User: What is the target?

Reply: It is a protein from Thermoproteota that contains a dinitrogenase iron-molybdenum cofactor biosynthesis domain.

User: Here are the sequences.

Target: MIQMLIAVSTTKPGGLGARVSHVFETSPTITFIDSDTMSEVEVVEVKTGFFGSNAVQIVLERGANVLITGMLNPISYSYLAQGGVMVVPGATGLTAEEAVNRFVSGQQVQQVPMPQAPQMPPTMPYPPFMQQPQRTFPIPMMPPFDRERRREMLEYQKWMIEKQLEIMEKQKELLEKQLLRIKKLLEEMED

Starting binder, a 63-residue minibinder: SPADPAERAAERIRELIRILEERRGELDEEERALIEEARRAIELGMPDVYWMEEQALRDFLRN

The two are predicted to dock like this:
Amino acid sequence: MIQMLIAVSTTKPGGLGARVSHVFETSPTITFIDSDTMSEVEVVEVKTGFFGSNAVQIVLERGANVLITGMLNPISYSYLAQGGVMVVPGATGLTAEEAVNRFVSGQQVQQVPMPQAPQMPPTMPYPPFMQQPQRTFPIPMMPPFDRERRREMLEYQKWMIEKQLEIMEKQKELLEKQLLRIKKLLEEMED
Amino acid sequence: SPADPAERAAERIRELIRILEERRGELDEEERALIEEARRAIELGMPDVYWMEEQALRDFLRN
Repeated sequence: MIQMLIAVSTTKPGGLGARVSHVFETSPTITFIDSDTMSEVEVVEVKTGFFGSNAVQIVLERGANVLITGMLNPISYSYLAQGGVMVVPGATGLTAEEAVNRFVSGQQVQQVPMPQAPQMPPTMPYPPFMQQPQRTFPIPMMPPFDRERRREMLEYQKWMIEKQLEIMEKQKELLEKQLLRIKKLLEEMED
Repeated sequence: SPADPAERAAERIRELIRILEERRGELDEEERALIEEARRAIELGMPDVYWMEEQALRDFLRN
């Protein structure tokens, strides 16, 4: 039996009729839906936490099996994946009900090009979250004029990775200090 | 003018919001929600989401 609690990041006021939010971390609400009944279980307001918002914490605390959302950053993806949550990005443009129906029924694609990576192993610590495409309009064959836009994207991704590396280095330093203190206390317990 | 990439993204987000708001006072609900999300990110200082907020705004402007 596949009973799942499905979280959807939603715009205000939340609920089955609310749209999937564009960015997970800044969503005003998260709507929880029971896959067996296809009904709303709870709508939780997202509040700002020390790391920006408490959206990841809300999803993990409620024990959701799946998160359906638009985009999310690699750090949030990593925490959710480590917590056993299957992340389904790229659902912007749907209501929560539509997104859950699509996922549960096993329909292939309703116009969402590919961004259904149900579960991906992390390839590197905190790879940039960037899968794709959404979509978009029938804009006629626009030339690939985005060399500068692609450069900005790569510079932003580089900056994000460098910031994560700095955070990891600081965490390493804190743990080394704690370890040293514990070793000292253990030595003091010897004759 | 050179700022770190997050500050540049924040500046672009502010400009995109201004452009959307100038299109008229008739933003639909989806555009309003996106603008509020992007403003919230900047006001709270959440640079880890700026590029995504910018991309969402740009996708709307292509419409």

Where is the site?

Reply: It spans target loops around His22, Thr26 and Asn73, and a helical stretch from Glu148 to Trp159. Every structure and outcome here is computed, not measured. Each candidate is compared with the reference, the best design so far.

User: Suppose A33D and L44G are introduced into the binder's second helix, where Ala33 touches target Thr11 and Leu44 touches target Thr48. What happens to binding?

Reply: It is predicted to improve, and this candidate becomes the reference. Asp33 keeps Thr11 and forms a salt bridge with target Arg19, while Gly44 only grazes target Gly49 and Phe50. The charge pairing may help, but neither substitution is tested alone.

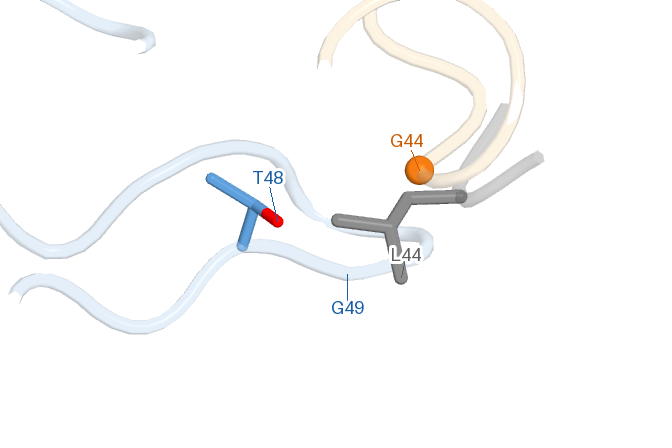
L44G near target Thr48 and Gly49, with the old side chain gray, the new one orange and target residues blue. These views use one predicted model apiece and draw its polar contacts as dashes; the text counts only contacts that most of the models share.

User: Binder loop residue Met46 lies against target Glu25, Thr26, Thr48, Gly52 and Ser53. Does M46S weaken or strengthen binding?

Reply: It weakens predicted binding, so the reference stays. No reliable pose emerges. Serine is probably too short to span these loops.

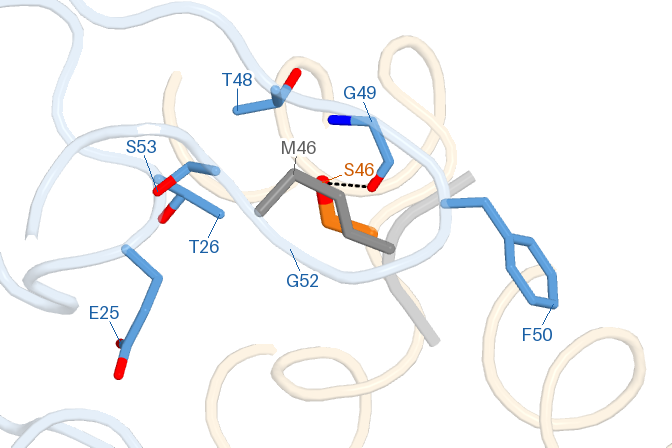
M46S near target Glu25, Thr26, Thr48, Gly52 and Ser53.

User: Evaluate the effect of D59Y on affinity. Asp59, in the binder's third helix, has no stable target contact.

Reply: Predicted affinity increases, and D59Y joins the reference. Tyr59 rests against target Glu148 and Arg149, hydrogen-bonding to the latter. Its ring probably offers surface that aspartate lacks. The pose also shifts, bringing binder Trp51 and Met52 onto target Trp159 in place of binder Pro5 and Ala6.

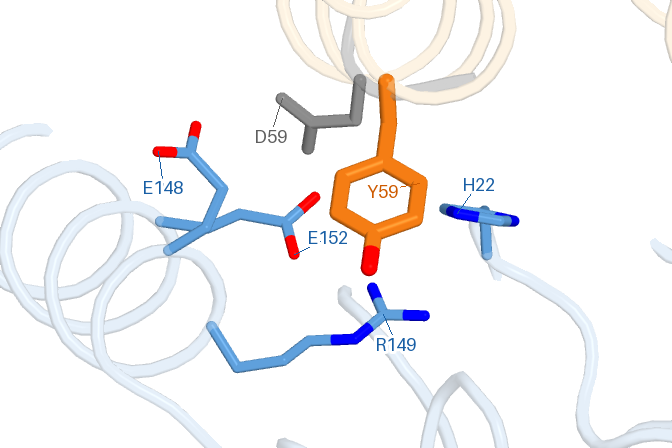
D59Y near target Glu148, Arg149 and Glu152.

User: Binder Met46 now touches target Thr26, Thr48 and Gly52. Does M46S reduce affinity in this reference?

Reply: Yes, predicted affinity falls sharply. The pose is again uncertain, suggesting that the shifted interface still needs methionine's reach.

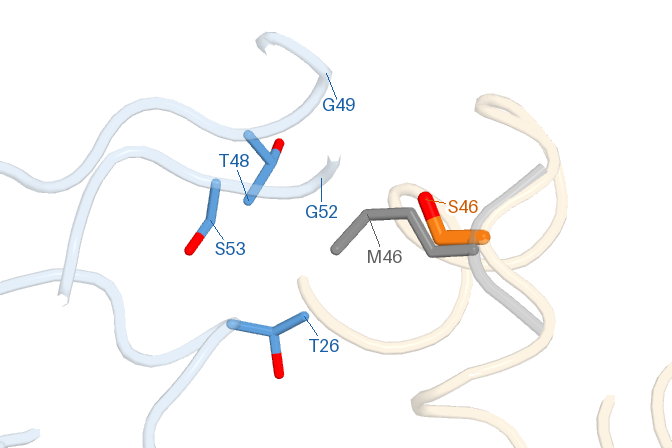
M46S near target Thr26, Thr48 and Gly52.

User: Val49, in the binder's third helix, sits against target Glu25. Should V49A be avoided?

Reply: Yes, modelled binding drops steeply. The binder has no dependable placement, perhaps because losing valine's methyl groups leaves a gap.

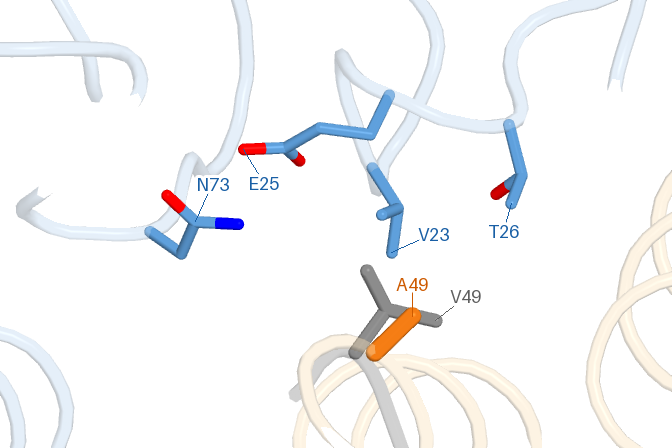
V49A near target Val23, Glu25 and Thr26.

User: Arg40, in the binder's second helix, only brushes target Thr48. Is R40H likely to harm binding?

Reply: Yes, it is predicted to be very harmful. No convincing pose appears, and that faint contact does not explain so large a loss.

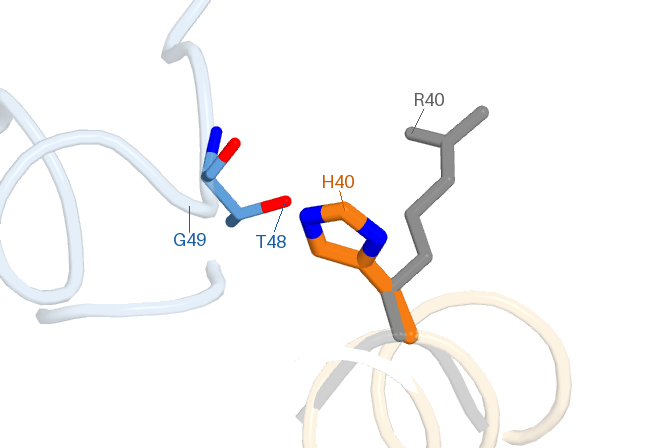
R40H near target Thr48 and Gly49.

User: Suppose F60Y is introduced in the binder's third helix, where Phe60 leans on target His22. What happens?

Reply: Predicted binding improves greatly, making this the reference. Tyr60 keeps the contact and adds a hydrogen bond to His22, which binder Glu37 now also bonds to. The hydroxyl probably suits histidine's polar ring without sacrificing aromatic packing.

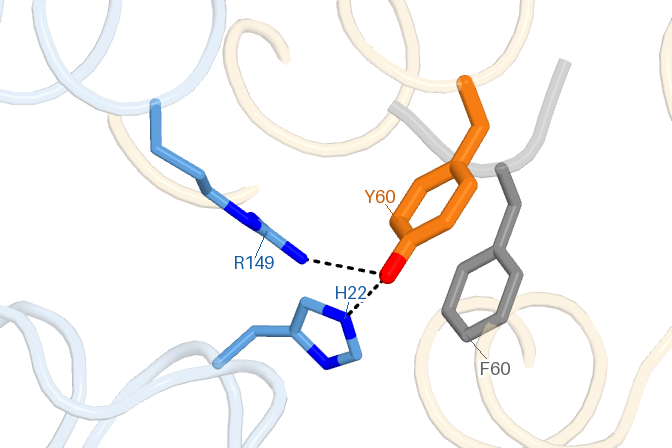
F60Y near target His22 and Arg149.

User: In the binder's third helix, Asp48 skims target Asn73 and Trp159, while Gln55 has no lasting contact. Do D48F and Q55I together weaken or strengthen binding?

Reply: They weaken it greatly in the prediction, leaving no trustworthy pose. Both replace polar side chains with hydrophobic ones, but this pair cannot show which is responsible.

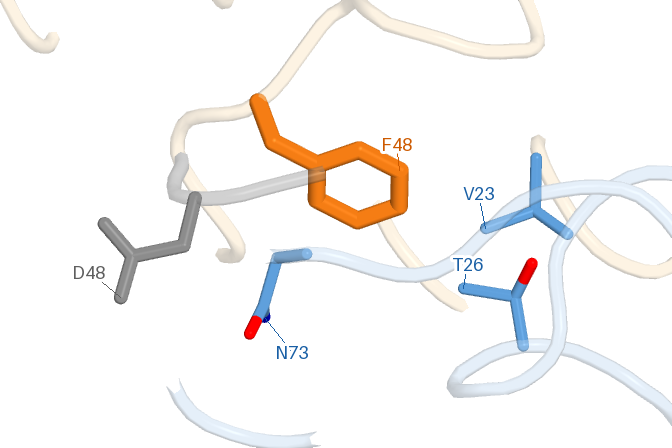
D48F near target Val23, Thr26 and Asn73.

User: Evaluate P5I with L34A. Pro5, in the binder's first helix, has no consistent contact, and Leu34, in the second, touches target His22.

Reply: There is no discernible effect on predicted affinity, so the reference stays. Ile5 meets target Glu152, and Ala34 still reaches His22. The pose shifts, and first-helix gains may offset contacts that binder Trp51 and Met52 lose on the target helix.

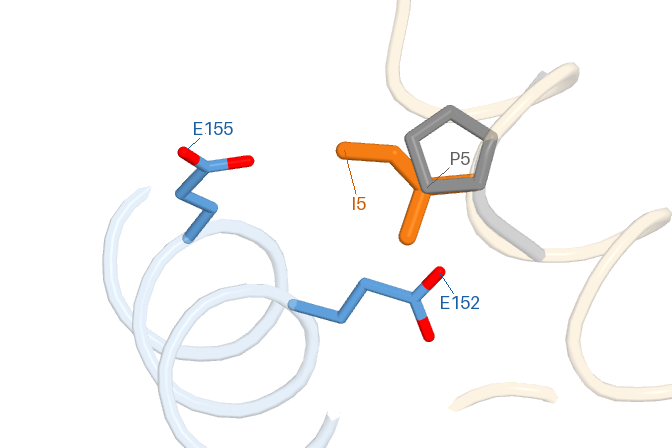
P5I near target Glu152 and Glu155.

User: Does Q55I alone reduce affinity, given that binder Gln55 has no regular target partner?

Reply: Yes, computed affinity decreases greatly, and the pose is unresolved. The contacts offer no explanation. This substitution could account for the earlier pair's loss, leaving D48F's own effect unknown.

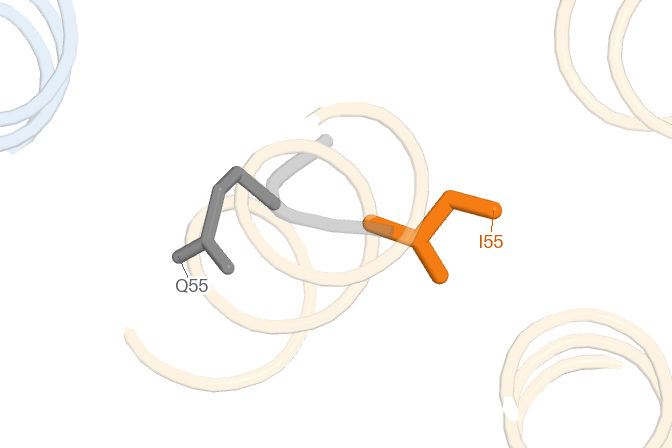
Q55I, with no target residue close enough to be drawn.

User: Met52, in the binder's third helix, nestles among target Val23, Met71, Leu72, Asn73, Tyr156 and Trp159. Should M52S be avoided?

Reply: Yes, expected binding drops sharply, with no settled pose. Small, polar serine probably leaves this largely hydrophobic pocket unfilled.

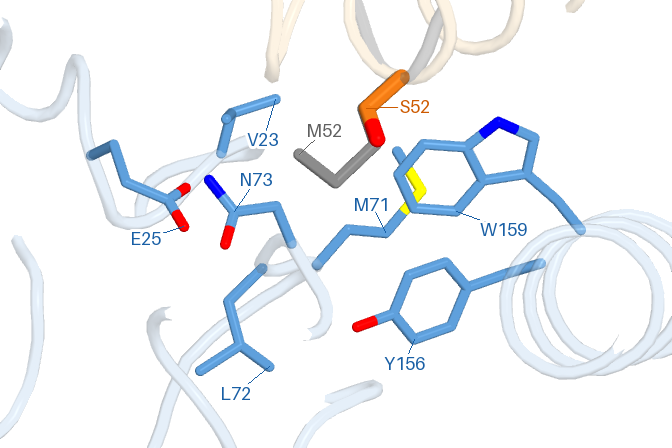
M52S near target Val23, Met71, Leu72, Tyr156 and Trp159.

User: Is M52Q, in that same pocket, likely to be harmful?

Reply: Yes, the predicted harm is large. In a shifted pose, Gln52 keeps the loop contacts but loses target Tyr156 and Trp159. Glutamine is about methionine's length, so the pocket seems to need nonpolar character as well as reach.

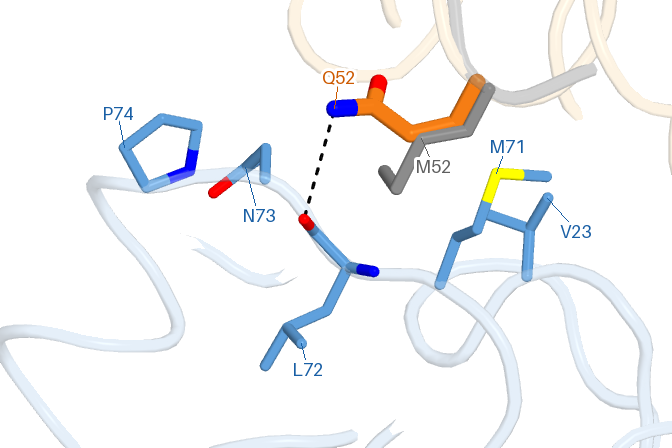
M52Q near target Val23, Met71, Leu72 and Asn73.

User: Glu36, in the binder's second helix, forms a salt bridge with target Lys12. Suppose E36D is introduced. What happens?

Reply: Binding is predicted to weaken greatly. Asp36 holds no stable contact, and nearby binder residues lose theirs with target Thr11, Ser21 and His22. The charge is unchanged, but one methylene less probably puts Lys12 out of reach.

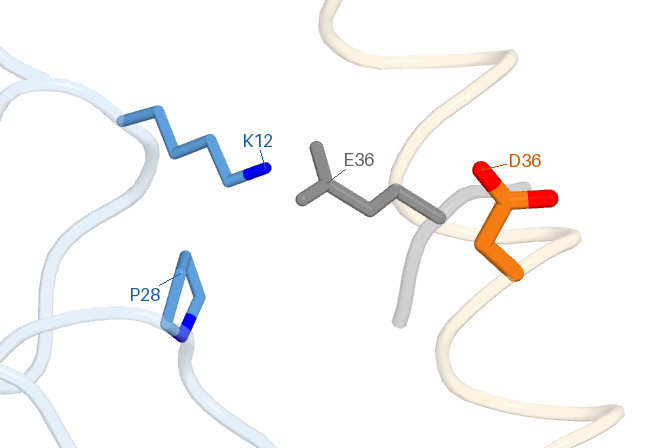
E36D near target Lys12 and Pro28.

User: Binder Arg40 now hydrogen-bonds to the backbone of target Thr26, Ser27 and Val46. Does R40Y weaken or strengthen binding?

Reply: It weakens modelled binding greatly. The pose moves, and Tyr40 touches and hydrogen-bonds to target Thr48 instead. Like histidine, tyrosine probably cannot replace arginine's long reach and multiple hydrogen-bond donors.

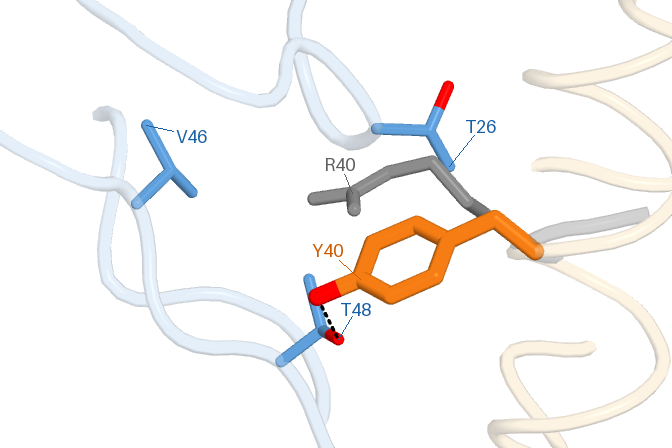
R40Y near target Thr26, Val46 and Thr48.

User: Evaluate M46S with A56V. Binder Met46 spans the target loops from Glu25 to Ser53, and Ala56, in the third helix, touches target His22.

Reply: Predicted affinity decreases greatly. In an altered pose, Ser46 only grazes target Gly49, Gly52 and Tyr156, while Val56 keeps His22 and adds target Met71. Earlier candidates point to M46S as the likely cause, but A56V is not isolated.

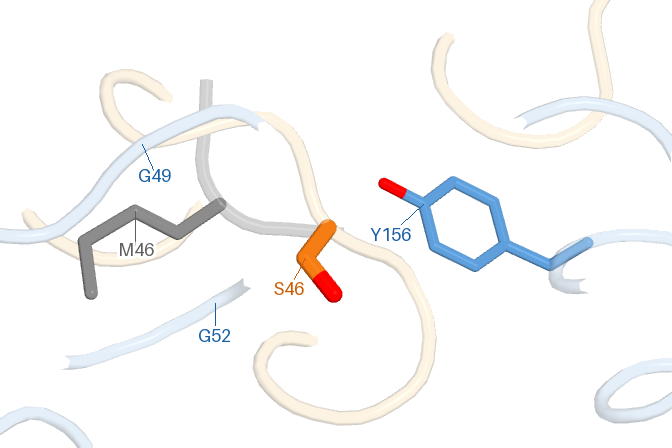
M46S near target Gly49, Gly52 and Tyr156.

User: Does M46N, replacing that same loop-spanning methionine, reduce affinity?

Reply: Yes, predicted affinity falls steeply. Asn46 finds no stable partner. Like serine, it is shorter and more polar than methionine, and probably cannot cover this surface.

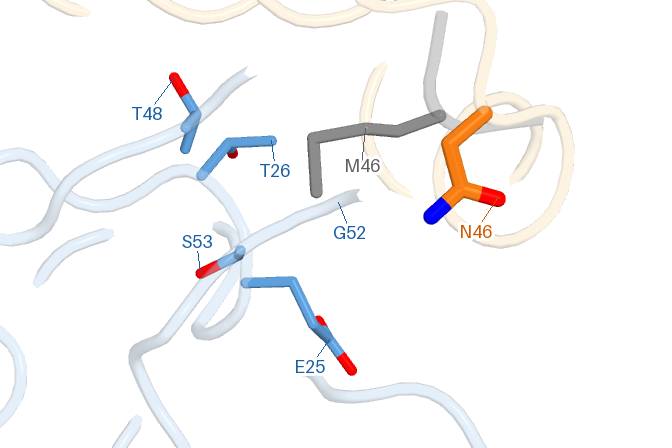
M46N near target Glu25, Thr26, Thr48, Gly52 and Ser53.

User: Which design is best overall?

Reply: The reference carrying A33D, L44G, D59Y and F60Y. Its modelled interface is confident, and it is predicted to bind far better than the starting binder.

Final binder: SPADPAERAAERIRELIRILEERRGELDEEERDLIEEARRAIEGGMPDVYWMEEQALRYYLRN

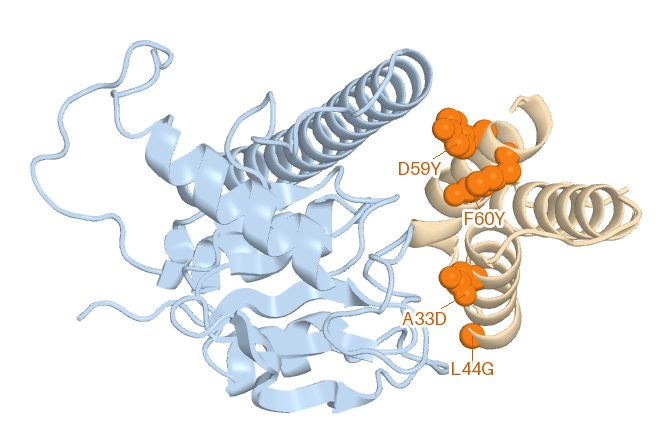
The final complex, with the target pale blue, the binder pale orange and side chains that differ from the start as orange spheres.

User: What does this target want from a binder?

Reply: The predictions favor a nonpolar center: Met46 across the target loops, Val49 against target Val23 and Glu25, and Met52 in the pocket between target Val23, Met71 and Trp159. Around it, they favor long charged side chains, with binder Glu36 reaching target Lys12 and binder Arg40 bonding to the target backbone. Tyrosines at binder positions 59 and 60 suit target Arg149 and His22, respectively. Asp33 and Gly44 are supported only as a pair.

The predictions argue against shorter or polar replacements for either methionine, trimming Val49 or Glu36, rings at position 40, and isoleucine at position 55, even though Gln55 has no stable target contact.